Editing a nanobody against a bacterial copper-binding protein

The binder covers a patch of a bacterial copper-binding protein where strands display several methionines, with loops and charged residues around them. A predicted score for the interface decides every outcome below, and the structures are likewise computed rather than measured.

Target sequence: MKVNQLSALALAVCLGGFAQGAMAHALKCGDLNVAHPYAMPTLAGSKVGAAYFIAIKNNGKEADQLVGAKSDVASSVEIHEMSLDNNVMKMRAVPEVQLPAGYEVTFKHGQANGYHLMLIDLKKPLKQGDKFPVTLKFNRAGECQADVWVEAPKPDAHKH

Starting nanobody: QVQLQESGGGLVQAGGSLRLSCAASGSISRIFLVGWYRQAPGKEREFVATIFALVPPAYADSVKGRFTISRDNAKNTVYLQMNSLKPEDTAVYYCAVHDIRRPRGGDTEDYWGQGTQVTVSS

Folding the sequences together gives this model.
Amino acid sequence: MKVNQLSALALAVCLGGFAQGAMAHALKCGDLNVAHPYAMPTLAGSKVGAAYFIAIKNNGKEADQLVGAKSDVASSVEIHEMSLDNNVMKMRAVPEVQLPAGYEVTFKHGQANGYHLMLIDLKKPLKQGDKFPVTLKFNRAGECQADVWVEAPKPDAHKH
Amino acid sequence: QVQLQESGGGLVQAGGSLRLSCAASGSISRIFLVGWYRQAPGKEREFVATIFALVPPAYADSVKGRFTISRDNAKNTVYLQMNSLKPEDTAVYYCAVHDIRRPRGGDTEDYWGQGTQVTVSS
Repeated sequence: MKVNQLSALALAVCLGGFAQGAMAHALKCGDLNVAHPYAMPTLAGSKVGAAYFIAIKNNGKEADQLVGAKSDVASSVEIHEMSLDNNVMKMRAVPEVQLPAGYEVTFKHGQANGYHLMLIDLKKPLKQGDKFPVTLKFNRAGECQADVWVEAPKPDAHKH
Repeated sequence: QVQLQESGGGLVQAGGSLRLSCAASGSISRIFLVGWYRQAPGKEREFVATIFALVPPAYADSVKGRFTISRDNAKNTVYLQMNSLKPEDTAVYYCAVHDIRRPRGGDTEDYWGQGTQVTVSS
């Protein structure tokens, strides 16, 4: 019965492959869902990297906070916020990110307001295709290990 | 101790193009944002575009699809390609470098250029 619906949707995308990929990149951490951790390849000569998530969703009934992160690829990890302040772009370290119950907080790149992780004093460059663990520390959910994938942005489709 | 010099401004007909350059000299940490801003007479300065690392840049809605920010690390230079220019784009354009110092969590050091005039005529 469900086979017909899947066949009709045929999502030619095919049934399990798409879903399995998404699940492989997502992490459940208590009531939190940490979607698709990724990082950019580093610039030549840079000792600093950046890591992102598509989102962190709090599916619980209680608020939580992201209060820290660490990874063996760097000497330290800081949580940074980008925002417009009086029409000037600012980036600063923050001690925590609020994760309200029932809400989704975005950590994607390319947004005028948002959060990301800064990887300080990288031990080796991050290259396309690398994977590395990051331990996230949440006040309520505790510590959780996310696997971060190093992936460059796709080429501009405009230029086919 | 960062010095920024904008160039590439001028007078252009509506629909035309200009490429602004922001050349940096002096010491910059490896953690920085580069932004373009503009100010028309009698108006507040407004955000135009920013670039950080190799991620897709961010743009003000008024310039999306027409302006492109890019960076040449070898020349320590950031560019703003401005296409399909409109009279409303007339302003002094400033580049800024927001240099993030260590140790953890401090305020950025902001460095501003002198500005370059862009005038778009009908």

Numbering runs sequentially along each chain, not by an antibody scheme. Edits are always to the binder, and each step is compared with the incumbent, the best design so far.

1. Leu33, in CDR1, rests against target Met82, Met89 and Met91. What does Leu33 to Asn do? Prediction: The edit is predicted to be severely damaging, and no reliable binding pose emerges. Asparagine is close to leucine in size, but its polar amide probably finds no hydrogen-bond partner among the methionines.

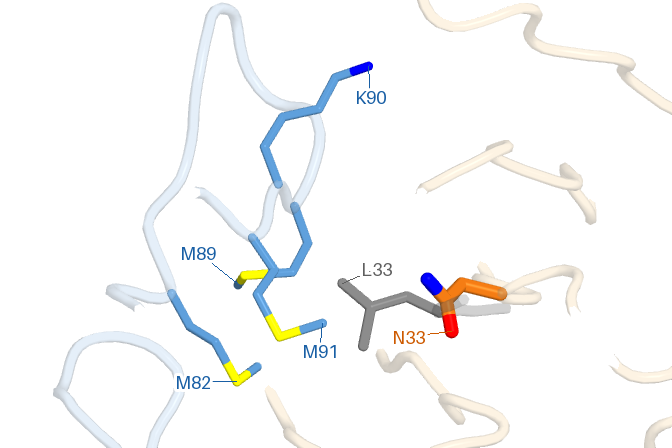
Leu33 to Asn beside Met82, Met89 and Met91, with the old side chain gray, the new one orange and target residues blue. Dashes in these pictures mark polar contacts in a single prediction; the text follows the consensus of the predictions, so the two can differ.

2. How does Leu33 to Thr fare against the same three methionines? Prediction: It scores below the incumbent, with the binder's placement uncertain. Threonine is shorter and partly polar, so it likely leaves the hydrophobic patch poorly covered.

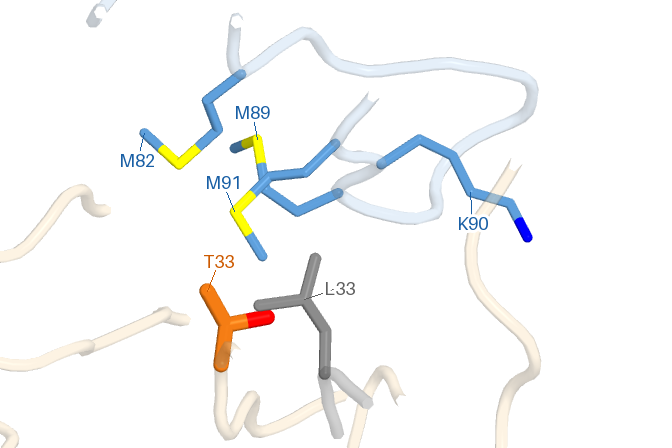
Leu33 to Thr near target Met82, Met89 and Met91.

3. In CDR3, Arg102 forms a salt bridge with target Glu78, and Arg104 grazes target Pro95. What follows from Arg102 to Ile with Arg104 to Tyr? Prediction: The pair is predicted to be tolerated, with no clear change. Ile102 only brushes Glu78, and Tyr104 has no lasting contact. The salt bridge seems dispensable here, perhaps because water competes for exposed charges.

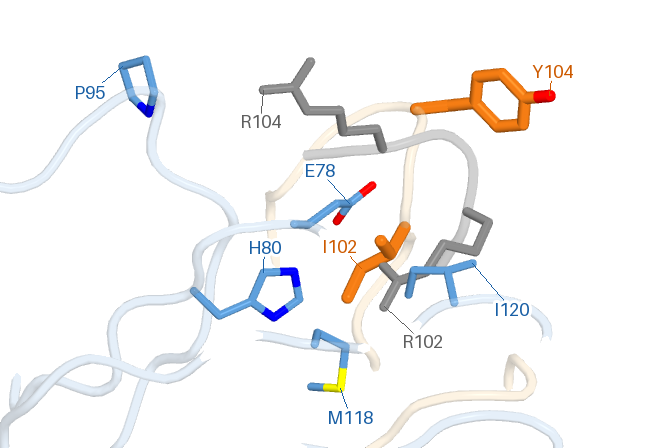
Arg102 to Ile and Arg104 to Tyr, with target Glu78, His80 and Pro95.

4. Leu33 to Ile puts an isomer of leucine at the position touching target Met82, Met89 and Met91. What is the effect? Prediction: The calculation disfavors it and settles on no trustworthy pose. Hydrophobicity alone appears insufficient: isoleucine branches nearer the backbone and may fit the methionines less well.

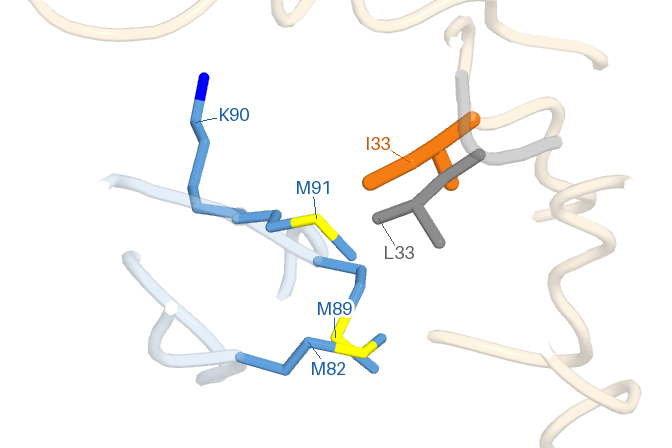
Leu33 to Ile among target Met82, Met89 and Met91.

5. Asp110, in CDR3, makes a salt bridge with target Lys90. What happens with Asp110 to Gly? Prediction: The edit is predicted to impair binding, and the pose becomes doubtful. Glycine removes the lysine's charge partner and may also loosen the loop.

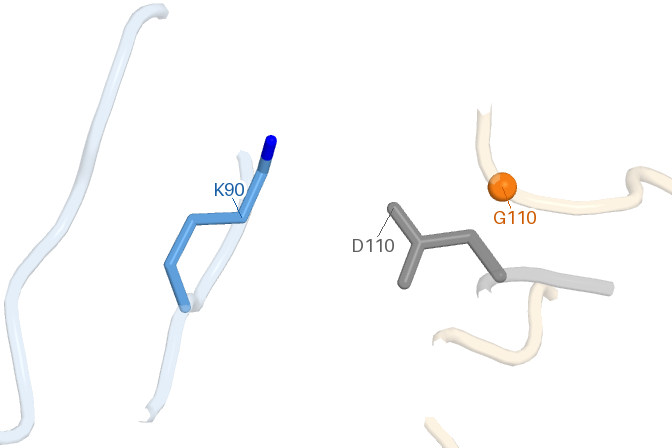
Asp110 to Gly next to target Lys90.

6. Ile31, in CDR1, lies against target Val48, Met118 and Ile120. How does Ile31 to Thr compare? Prediction: This variant scores below the incumbent and lacks a dependable pose. Threonine keeps the branching but is smaller and carries a hydroxyl, probably a poor match for three nonpolar neighbors.

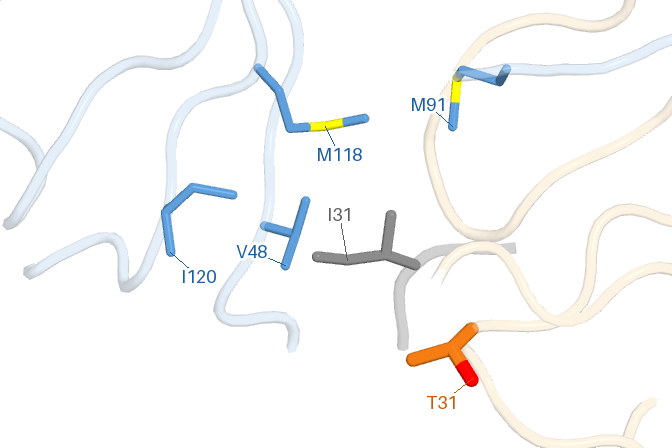
Ile31 to Thr with target Val48, Met118 and Ile120.

7. What does Asp110 to Trp do at the position paired with target Lys90? Prediction: It is predicted to be damaging, with no convincing arrangement of the complex. An aromatic ring can lie against lysine, but both a tiny and a bulky replacement fall short, suggesting that the negative charge matters.

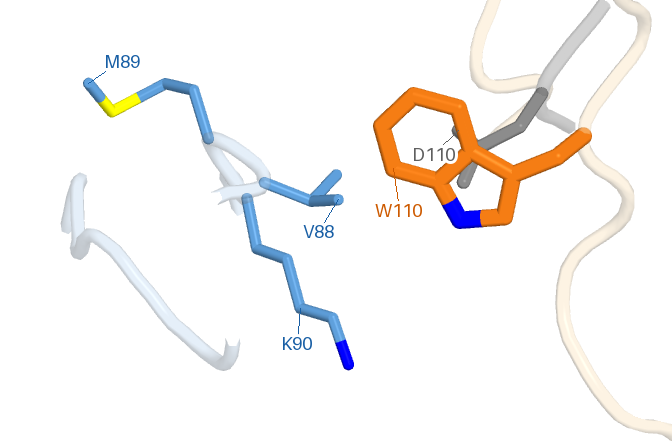
Asp110 to Trp near target Val88, Met89 and Lys90.

8. Arg30, in CDR1, makes glancing contact with target Ser46. What comes of Arg30 to Gln? Prediction: The calculation rates it about level with the incumbent. Gln30 has no persistent target contact, and in this design the arginine apparently has little to lose.

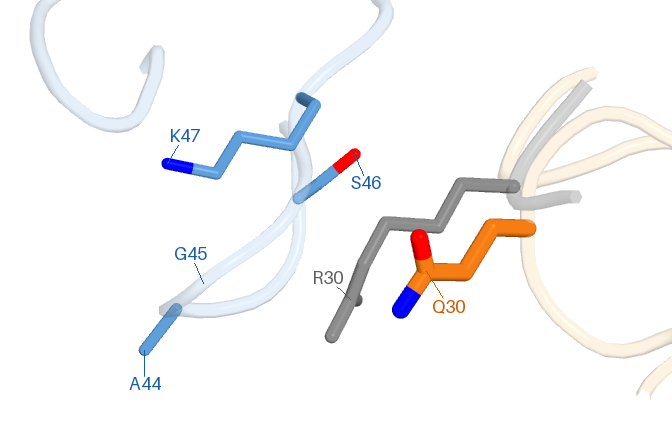
Arg30 to Gln beside target Ser46 and Lys47.

9. Val55, in CDR2, touches target Met40, Tyr52 and His109. How does Val55 to Asp fare? Prediction: The edit is predicted to be tolerated, leaving the standing about unchanged. Asp55 leans on target Tyr52 and hydrogen-bonds to it, which may offset the lost Met40 and His109 contacts. Elsewhere, binder Arg102 loses its salt bridge to Glu78.

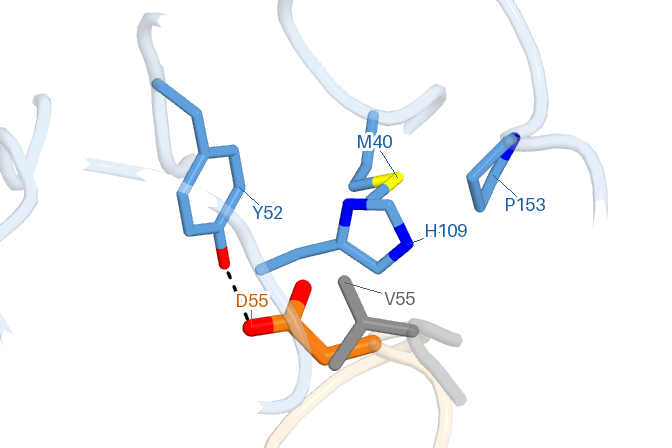
Val55 to Asp with target Met40, Tyr52 and His109.

10. Ile31 contacts target Val48, Met118 and Ile120, while Phe52, in CDR2, sits on target Met91 and Met118. What results from Ile31 to Val with Phe52 to Gln? Prediction: The pair scores far below the incumbent, and no reliable pose is found. Both edits remove nonpolar surface around Met118, a plausible cause, though their shares cannot be separated.

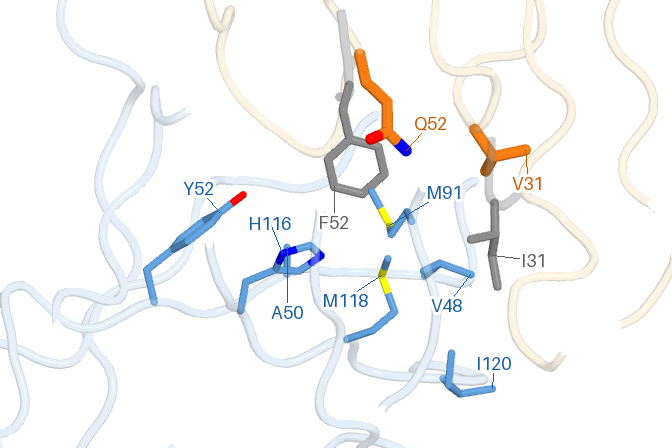
Ile31 to Val and Phe52 to Gln near target Val48, Met91, Met118 and Ile120.

11. Leu33 meets the three methionines, and Leu54, in CDR2, meets target Leu43. What about Leu33 to Gly with Leu54 to Glu? Prediction: The combination is disfavored by the calculation, and its placement is uncertain. Losing the Leu33 side chain could suffice, given the earlier steps, so the cost of a charge beside Leu43 remains unknown.

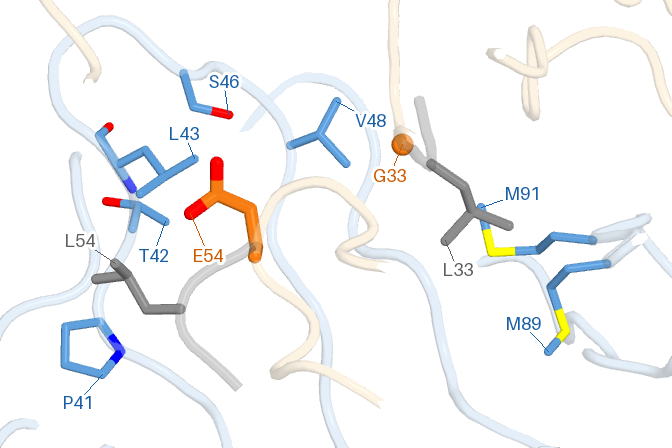
Leu33 to Gly and Leu54 to Glu, laid onto the earlier design's pose, with target Leu43, Met89 and Met91.

12. Phe52 covers target Met91 and Met118, and His98, in CDR3, skims target Val88 and Met89. How do Phe52 to Ile and His98 to Gly fare together? Prediction: They are predicted to impair binding, leaving no credible pose. Aromatic rings pack well against methionine sulfur, so losing the phenyl ring may matter, but the glycine could also unsettle CDR3.

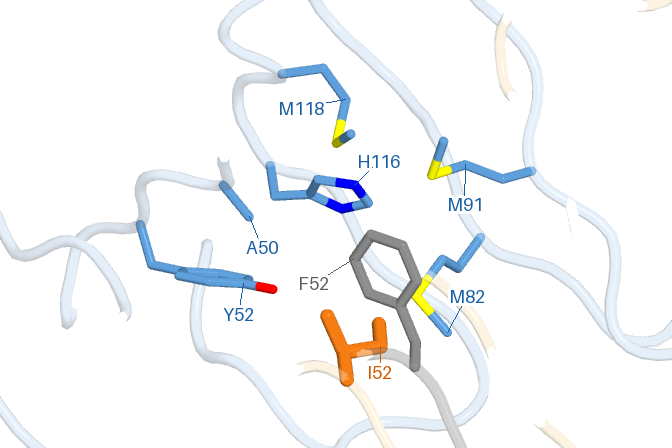
Phe52 to Ile with target Met91 and Met118.

13. Gly105, in CDR3, has no lasting contact with the target. What does Gly105 to Leu do? Prediction: It is predicted to improve binding greatly, and this variant becomes the incumbent. Leu105 makes no stable contact either. However, binder Pro103 now rests on target His80 and forms a backbone-to-backbone hydrogen bond with target Ala93, while the Arg102 bridge to Glu78 disappears. Leucine permits fewer backbone shapes than glycine and may steer the loop into a better fit.

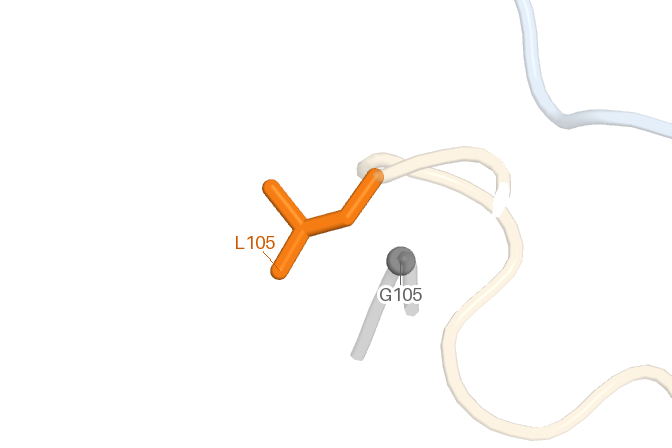
Gly105 to Leu, with the old binder laid onto the new pose and no target residue near enough to draw.

14. In CDR2, Ala53 brushes target Leu43 and Ala58 touches target Gly110. What follows from Ala53 to Lys with Ala58 to Ile? Prediction: The pair is predicted to be advantageous and joins Leu105 in the new incumbent. Lys53 lies against target Val48, and Ile58 reaches target Met89, Gly110, Gln111 and Ala112. Binder Ile31 also regains contact with Met118. The longer side chains probably fill spare room, though neither can be credited alone.

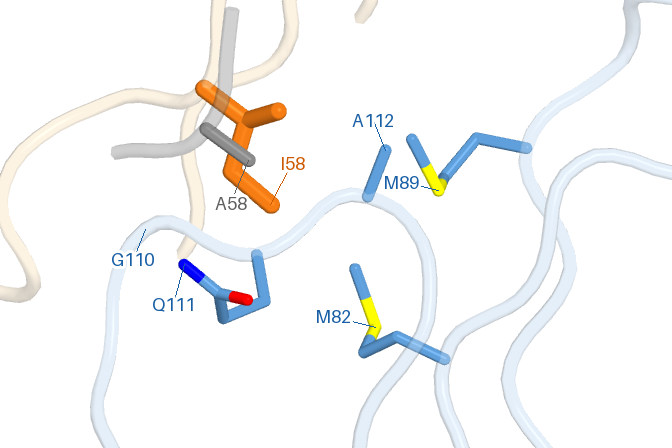
Ala58 to Ile with target Met89, Gly110, Gln111 and Ala112.

15. In CDR3, Ile100 rests on target Met91, and Arg101 has no consistent contact. What is the effect of Ile100 to Tyr with Arg101 to Ala? Prediction: The calculation strongly disfavors the pair. Tyr100 touches target Met91 and Arg92 and hydrogen-bonds to the Met91 backbone, while Ala101 stays unengaged. Binder Pro103 loses both its His80 packing and its Ala93 hydrogen bond, so the new contacts likely come at the price of a better loop arrangement.

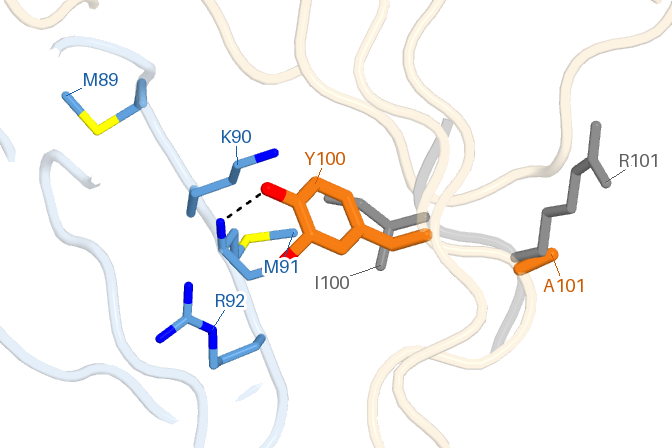
Ile100 to Tyr and Arg101 to Ala beside target Met91 and Arg92.

16. With Phe52 on target Met91 and Met118, and Arg101 free of lasting contacts, how does Phe52 to Pro with Arg101 to Ala compare? Prediction: It scores far below the incumbent. The binder shifts, and Pro52 keeps only Met91. Ala101 touches target Arg92 and makes backbone hydrogen bonds with Met91 and Ala93, while binder Leu33, Ile58 and Ile100 gain contacts with Lys90, Met82 and Arg92, respectively. But binder Arg30 and Ile31 leave Val48, and Arg30 loses the incumbent's salt bridge to target Asp121. Losing the ring may dislodge this side of the interface, although Arg101 to Ala, shared with step 15, could contribute.

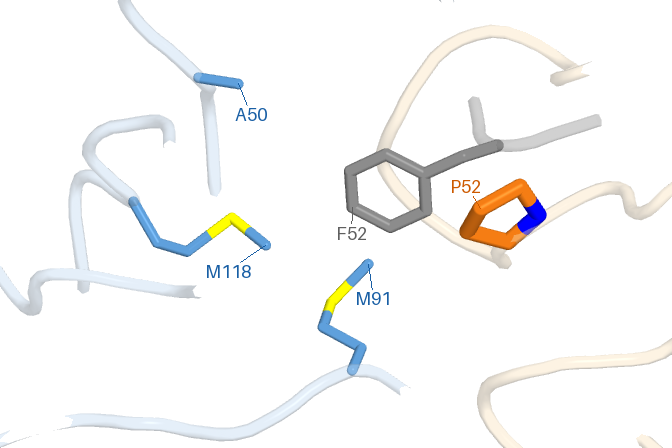
Phe52 to Pro with target Ala50, Met91 and Met118.

The best design overall comes from step 14 and carries Ala53 to Lys, Ala58 to Ile and Gly105 to Leu. It scores far above the start, with a confidently predicted interface.

Final nanobody: QVQLQESGGGLVQAGGSLRLSCAASGSISRIFLVGWYRQAPGKEREFVATIFKLVPPIYADSVKGRFTISRDNAKNTVYLQMNSLKPEDTAVYYCAVHDIRRPRLGDTEDYWGQGTQVTVSS

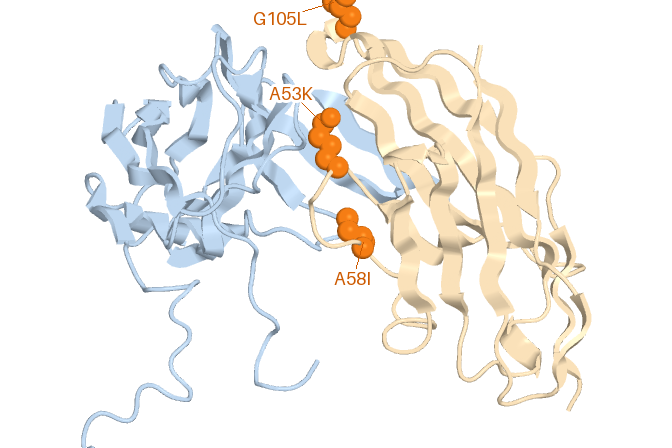
The final complex, with the target pale blue, the binder pale orange and side chains that differ from the start as orange spheres.

The predictions favor a closely fitted nonpolar cover for this target's methionines: binder Leu33 on Met82, Met89 and Met91, Ile31 on Val48 and Met118, and probably an aromatic ring at binder position 52, although that position is never edited alone. Untested framework residues Tyr37, Phe47 and Trp112 extend the cover over target Leu84, Val88 and Met89.

Around this core, the calculation favors an acidic Asp110 opposite target Lys90, the longer Lys53 and Ile58 as a pair, and Leu105, which seems to help seat Pro103 against target His80 and Ala93. Binder position 55 accepts valine or aspartate. Arg30 and Arg104 are replaceable in the starting design, but they pair with target Asp121 and Glu78 in the final one, so that freedom may not carry over.

The predictions argue against smaller or polar residues at binder positions 31 and 33, even isoleucine at 33, removing the charge at 110, and gaining new contacts by giving up those of Pro103 or CDR1.